# Designing a minibinder for a bacterial cupin

Target, a bacterial cupin: MSNAPASAHVAVSPVDVAAGLTELWSPRVIGAFDDNYVKVAKVQGTFGWHRHPDEDELFHILRGRLRIELRNGPVTLEAGQMFVVPRGVEHCPVAEEECLLMLVERKTTLHSGDSPNEKTRSIEEQLGRA

Starting binder: QSRAEQERELFRRFLENFKELLERMEKRFRESGGLSPEDLKKYERDLKGMFNGFRWMLSKIRNQ

In silico complex, binder last:
Amino acid sequence: MSNAPASAHVAVSPVDVAAGLTELWSPRVIGAFDDNYVKVAKVQGTFGWHRHPDEDELFHILRGRLRIELRNGPVTLEAGQMFVVPRGVEHCPVAEEECLLMLVERKTTLHSGDSPNEKTRSIEEQLGRA
Amino acid sequence: QSRAEQERELFRRFLENFKELLERMEKRFRESGGLSPEDLKKYERDLKGMFNGFRWMLSKIRNQ
């Protein structure tokens, strides 16, 4: 691959993509499989308490440390660790210092499919095509 | 649950998070007689994070 740059198949470095992000808490899609997107983000500070009633959310730390506050006590993730927040569970991710993370969460299906003519602006932003 | 209902719940949750942050800032101000430059940087980062978190969640609802 390194000697054949025109190849259509190139491995993705999640940590390198995340390191290049300039806006905090602004995820970038780096891949997809089945009904899920794989995203990366650069984070620091607090996300705020929230929940996802209909989907689990996987966190995997690429660099740094993330504390996921839960009502029954926090889970602290170091680089290389992962944790799945089950659907319906309220949580608040917090990073005291800059943290690079990967996230796996469900895709959305628009009633017209994933047509490019849809105003899924956040998806276009996440794909870098705004 | 409709998209409109989800957005309403998201906004209410955002406001609750914002209120809690403001309460923490007020407490810090009272305890310290002001907010240090370090305090201000931390709270600015938290406020930006909460807003971007709101945008992140909003995009998920609107792409359903």

All structures and outcomes here are computed predictions, and none has been checked by experiment.

## Contacts around target Gln44 to Trp49

What does Met50Gln, in the binder's second helix, do to the starting design?

Prediction: Computed binding goes down. In the parent, the best design so far, Met50 rests against target Thr46, and their backbones share a hydrogen bond. The mutant cannot be placed reliably. Glutamine has the same backbone groups, so its more polar side chain is the likely problem.

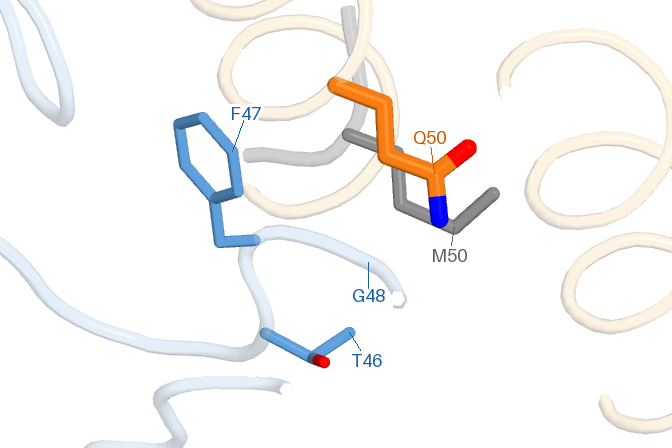
Met50Gln, with the old side chain in gray, the new one in orange and target Thr46, Phe47 and Gly48 in blue. Each close-up shows one of several predicted models, with close polar atoms joined by dashes; the text goes by what most predictions agree on, which may be fewer bonds.

How does the charge reversal Arg45Asp, on the same helix, fare?

Prediction: Computed binding is about the same, and the parent is retained. Arginine lies against target Gln44 and Gly45, while aspartate contacts Gln44 and hydrogen-bonds to it. These partners are uncharged, which may explain why either charge is tolerated.

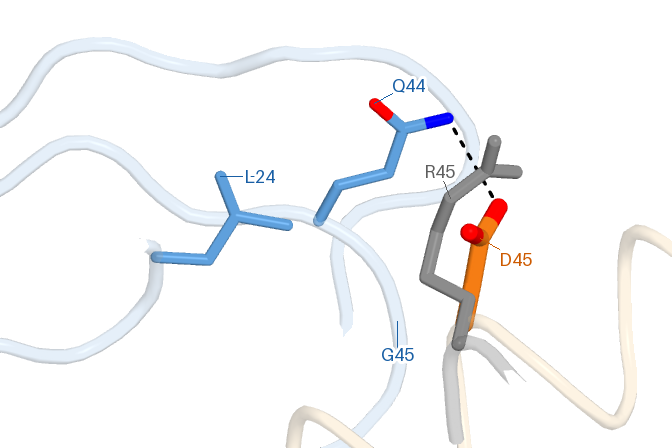
Arg45Asp beside target Leu24, Gln44 and Gly45.

What follows from Arg13Gln in the first helix?

Prediction: Modelled binding holds steady, and the mutation is not kept. Arg13 forms a salt bridge with target Glu90 but sits near the positive target residues Arg51 and Arg71. Glutamine gives up both attraction and repulsion, which may offset each other, and still packs against target Trp49. Binder Arg55 also loses its salt bridge to target Glu23.

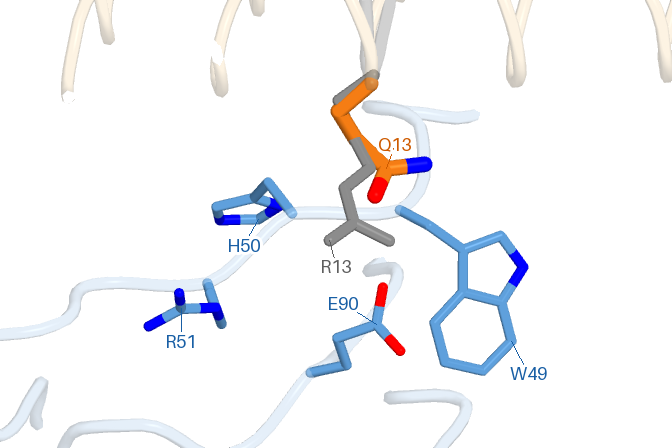
Arg13Gln with target Trp49, His50, Arg51 and Glu90.

What is the effect of Gly53Ser in the second helix?

Prediction: It is predicted to impair binding. Gly53 only grazes target Phe47, and the mutant has no dependable pose. Glycine may leave room for the helix to approach that ring, where even a small polar side chain could intrude.

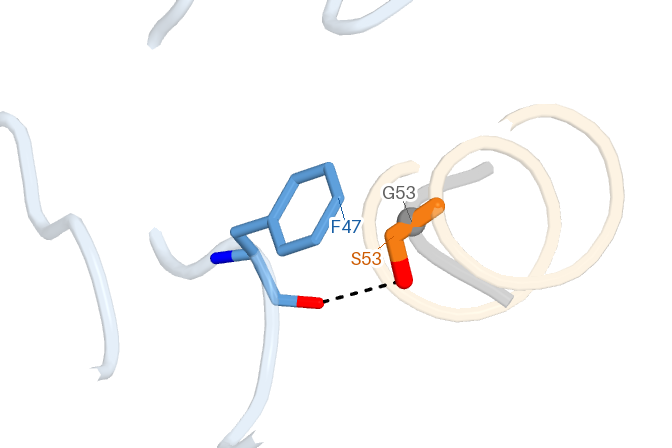
Gly53Ser next to target Phe47.

How does the first helix respond to Asn17Tyr/Glu20Val?

Prediction: Computed binding falls. Binder Asn17 fits against target Gly48 and Trp49 and hydrogen-bonds to the Trp49 backbone, whereas binder Glu20 hardly reaches that tryptophan. A bulky tyrosine might disrupt this fit, but the mutant's placement is uncertain and neither mutation is tested alone.

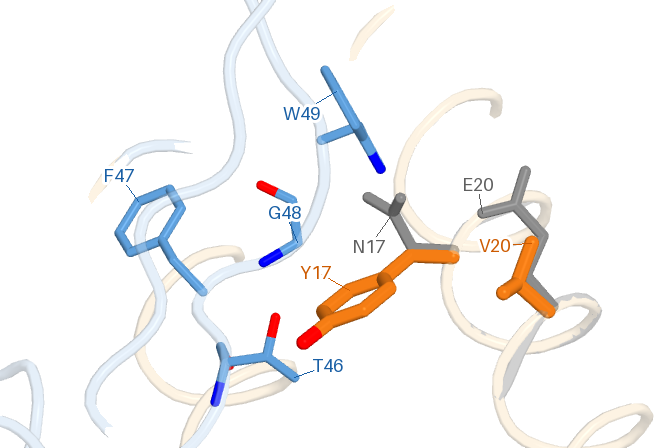
Asn17Tyr/Glu20Val superimposed on the parent's pose, near target Gly48 and Trp49.

## The second helix's C-terminal half and accompanying sites

What happens with Asn63His, at the end of the second helix?

Prediction: Computed binding is essentially unchanged, so the parent stays. Asn63 skims target Thr108, Thr109 and Leu110. The mutant gains a backbone hydrogen bond to target Thr108, but near the chain's end this may merely replace a bond to water.

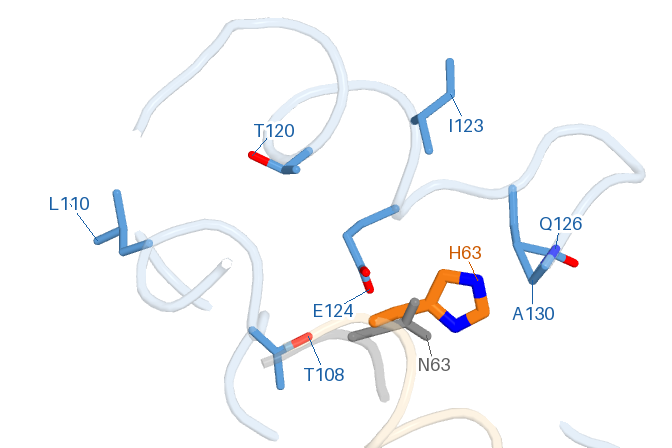
Asn63His with target residues including Thr108 and Leu110.

What comes of Arg13Lys/Arg45Lys/Met57Lys, which spans both helices?

Prediction: Computed binding drops sharply, and no reliable pose emerges. The arginine replacements preserve charge, whereas Met57Lys adds one where methionine nestles against target Phe47, His50 and His52. Burying a charge among those rings could be costly, although the combination cannot establish which mutation is responsible.

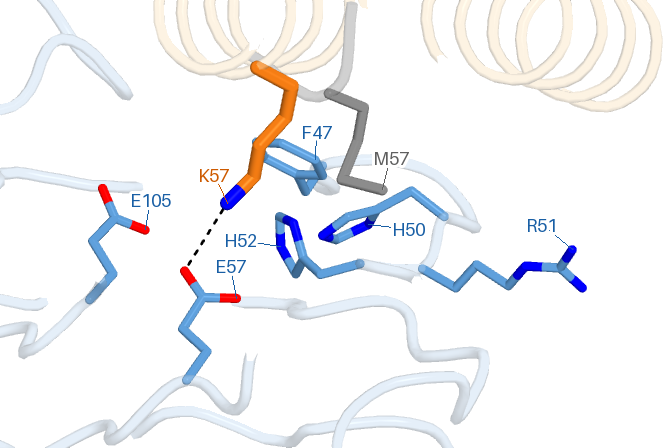
Met57Lys near target Phe47, His50 and His52.

What does the aromatic exchange Trp56Phe do?

Prediction: This mutation is predicted to impair binding. From the second helix, Trp56 reaches a hydrophobic patch of target Trp25, Pro27, Ala41, Phe47 and Leu103. The mutant's contacts are unresolved, but phenylalanine is smaller and has no side-chain hydrogen-bond donor, and either difference could matter.

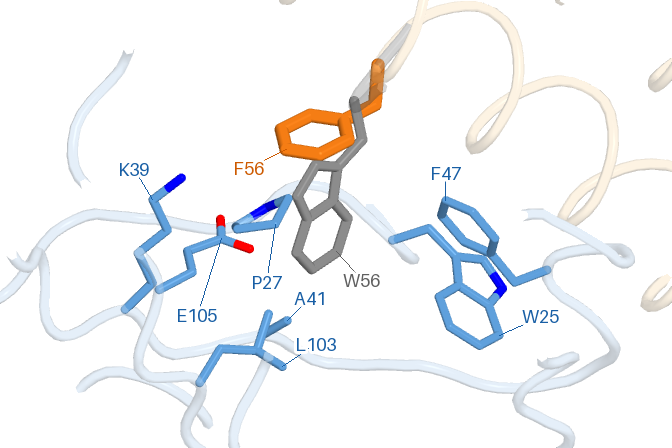
Trp56Phe among target Trp25, Pro27, Ala41, Phe47 and Leu103.

How does Arg13Met/Gly53Ile/Arg55Ala compare with the parent?

Prediction: Modelled binding weakens. The mutations remove the charges through which binder Arg13 and Arg55 pair with target Glu90 and Glu23, respectively, and add a branched side chain near target Phe47. Crowding there would agree with Gly53Ser, but without a trustworthy pose the cause remains open.

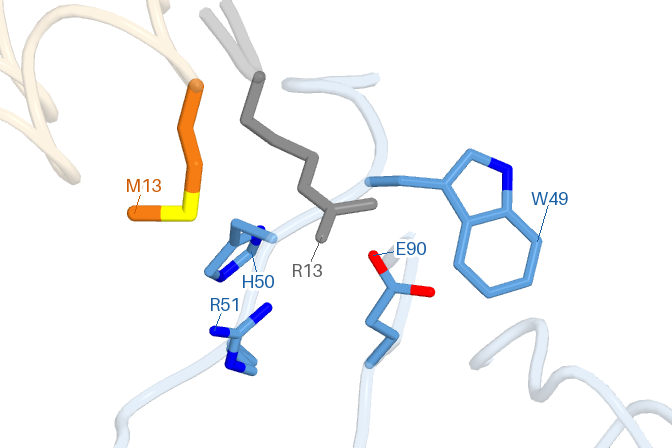
Arg13Met beside target Trp49, His50, Arg51 and Glu90.

What is the outcome of Asn17Ile/Glu20Arg/Trp56Phe?

Prediction: Computed binding goes down steeply, leaving the binder's position uncertain. Isoleucine's side chain cannot reproduce the hydrogen bond from binder Asn17 to the target Trp49 backbone, and Glu20Arg reverses a nearby charge. The loss exceeds that of Trp56Phe alone, suggesting that one or both first-helix mutations add a cost.

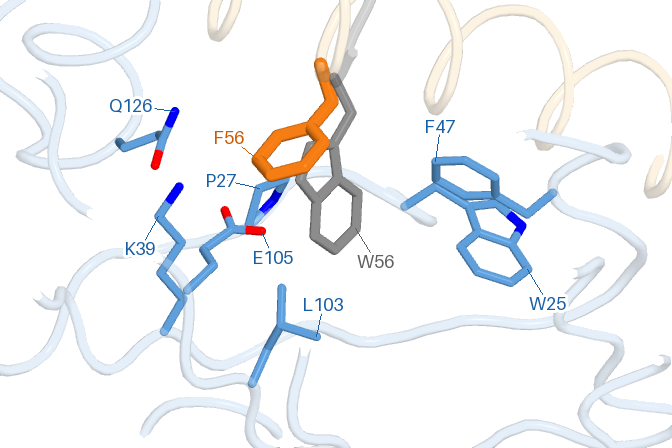
Trp56Phe, with the mutant overlaid on the parent's pose, near target Trp25, Pro27 and Phe47.

And what of Phe11Leu/Trp56Phe/Met57Gln?

Prediction: The set is predicted to impair binding and has no well-defined pose. Binder Phe11, in the first helix, makes no lasting target contact, while binder Trp56 and Met57 both touch target Phe47. Poorer packing around that ring is plausible, though Trp56Phe alone could account for the decline.

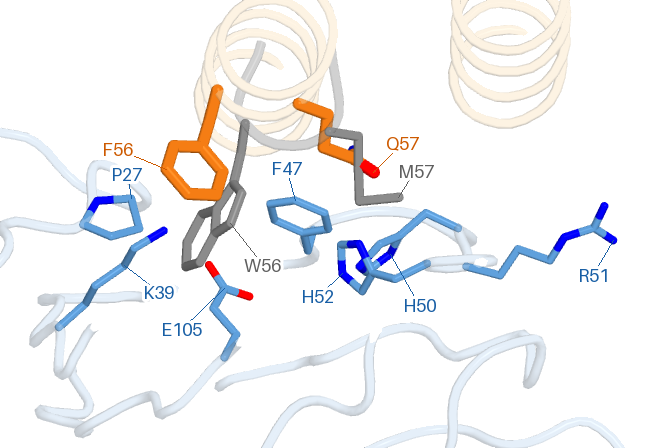
Trp56Phe/Met57Gln with target Pro27, Phe47, His50 and His52.

## The target loop at Thr46 and Trp49

What does Met50Ile do in the second helix?

Prediction: Computed binding goes up, and this mutant becomes the parent. Isoleucine keeps both the packing and the backbone hydrogen bond with target Thr46, so the contacts do not explain the gain. Taken with Met50Gln, the result suggests a preference for a compact, nonpolar side chain.

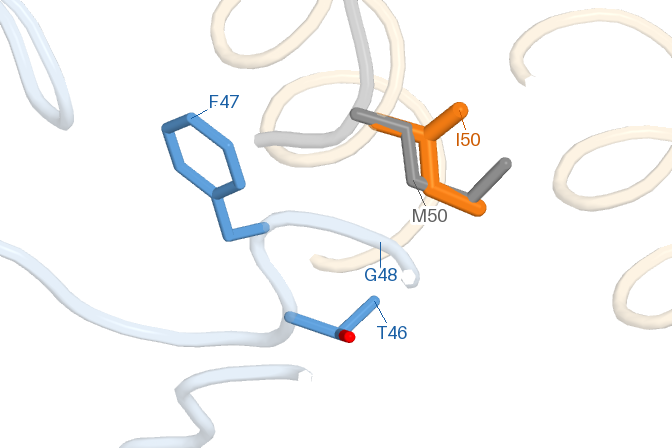
Met50Ile beside target Thr46, Phe47 and Gly48.

With binder Ile50 in place, how does Arg13Leu fare?

Prediction: It is predicted to impair binding. Arg13 packs against target Trp49 and pairs with target Glu90, while leucine only brushes this area. Binder Ile50 also loses its backbone hydrogen bond, and binder Trp56 loses contact with target Trp25 and Ala41. Since Arg13Gln gives up the salt bridge without penalty, looser packing seems the likelier cause.

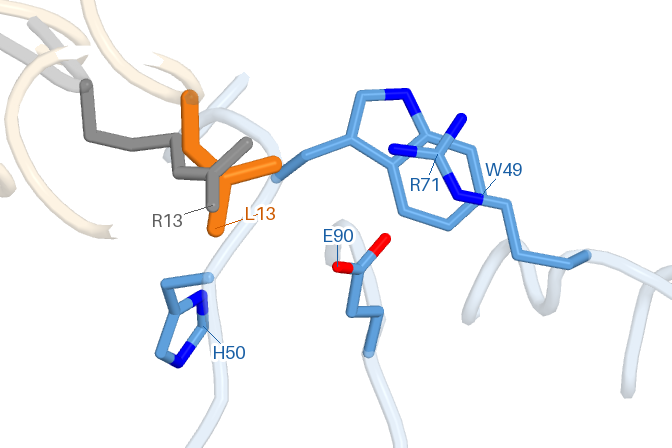
Arg13Leu with target Trp49, His50, Arg71 and Glu90.

## The surface around target Trp25 and Phe47

What results from Arg24Lys/Arg45Leu/Asn52Lys?

Prediction: The combination is predicted to improve binding, and all three mutations are carried forward. In the second helix, Asn52Lys trades a hydrogen bond to the target Leu24 backbone for a salt bridge with target Glu23 and packing against target Trp25. Lysine's charged tip and long stem seem suited to that pair, though its contribution is not isolated. Binder Leu45 retains contact with target Gln44 but not Gly45, and binder Lys24 has no persistent partner on the target. Binder Trp56 loses contact with target Ala41, and binder Lys60 its hydrogen bond to target His52.

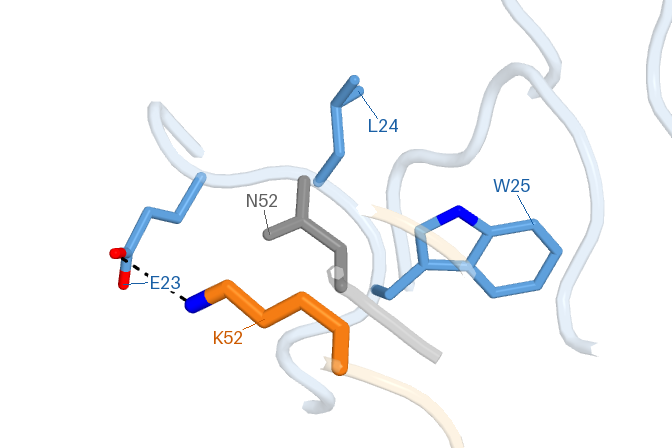
Asn52Lys near target Glu23, Leu24 and Trp25.

What does the aromatic exchange Trp56Tyr do?

Prediction: Computed binding rises, and Tyr56 joins the parent. Its ring stays against target Pro27 and Phe47, giving up target Trp25 and Leu103, and it gains hydrogen bonds to Lys39 and Glu105 on the target's strands. Phenylalanine's poorer showing, albeit in an earlier parent, suggests that tyrosine's hydroxyl makes the difference.

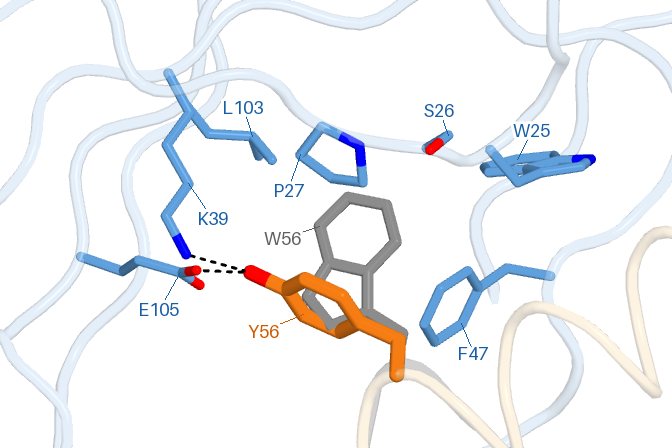
Trp56Tyr among target Pro27, Lys39, Phe47 and Glu105.

## The first helix, facing target Trp49, Arg51 and Glu90

How does this parent respond to Arg13Leu/Leu15Arg?

Prediction: The pair is predicted to improve binding, and both mutations are kept. Here binder Arg13 contacts target Arg51 and Glu90. Leucine instead settles against target Trp49 and His50, while binder Arg12 takes over the salt bridge to Glu90, despite lying near target Arg71. Binder Arg15 makes no stable target contact. Binder Tyr56 loses its contacts with target Pro27 and Lys39, and binder Met57 its contact with target Phe47. The new packing and salt bridge may explain the contrast with Arg13Leu alone, but Leu15Arg and the changed parent could each contribute.

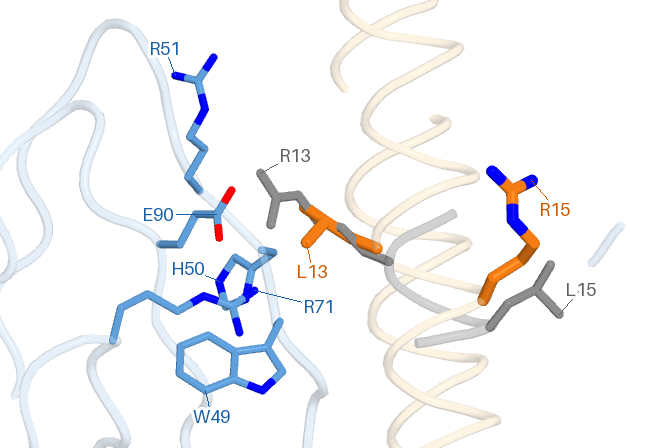
Arg13Leu/Leu15Arg with target Trp49, His50, Arg51, Arg71 and Glu90.

What is the effect of Gln1Phe/Glu9Gln/Asn17Thr?

Prediction: Computed binding stays level, and the parent is retained. At the binder's N terminus, phenylalanine replaces a hydrogen bond to target Arg51 with packing. Glu9Gln removes both a salt bridge to that arginine and a repulsion from target Glu90. Binder Thr17 keeps the hydrogen bond to the target Trp49 backbone but packs only against target Gly48. New contacts elsewhere, including a salt bridge from binder Lys42 to target Glu97, may balance the losses.

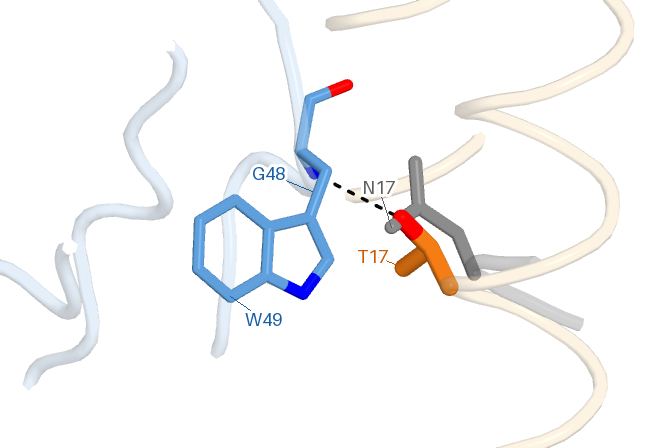
Asn17Thr beside target Gly48 and Trp49.

## The whole interface

The best design carries Arg13Leu/Leu15Arg/Arg24Lys/Arg45Leu/Met50Ile/Asn52Lys/Trp56Tyr. Its computed binding is far better than that of the starting binder, and its interface is modelled with confidence.

Final binder: QSRAEQERELFRLFRENFKELLEKMEKRFRESGGLSPEDLKKYELDLKGIFKGFRYMLSKIRNQ

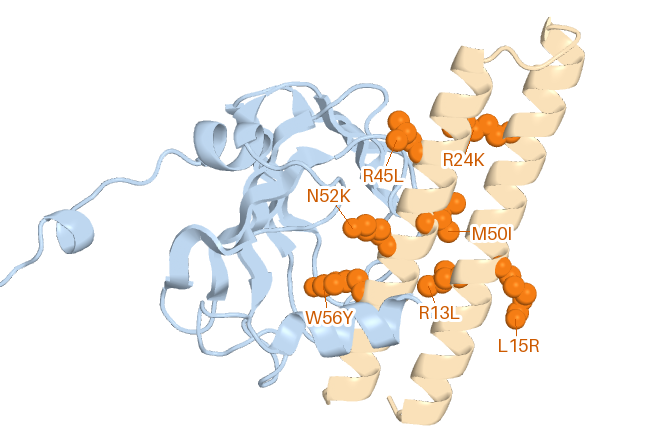
The final complex, with the target in pale blue, the binder in pale orange and side chains that differ from the start as orange spheres.

The predictions favor a binder that holds the target loop from Thr46 to His52 through close packing and hydrogen bonds to its backbone. On the binder, this means nonpolar Ile50, Asp46 beside it, and a small hydrogen-bonding residue such as asparagine at 17. Leucine at 13 is favored only in the later setting, with binder Arg15 present and binder Arg12 paired with target Glu90.

Binder position 56 is best served by tyrosine, which combines a ring for target Phe47 with a hydroxyl for target Glu105. Around it, binder Met57 lies against target His50 and His52, and binder Lys52 and Lys60 meet the acidic target residues Glu23 and Glu55. Binder positions 45 and 63 appear tolerant.

The predictions disfavor glutamine at binder position 50, serine in place of glycine at 53 and phenylalanine at 56. Bulky hydrophobic residues at 17 and polar or charged ones at 57 also look unpromising, although that evidence comes only from combined mutations.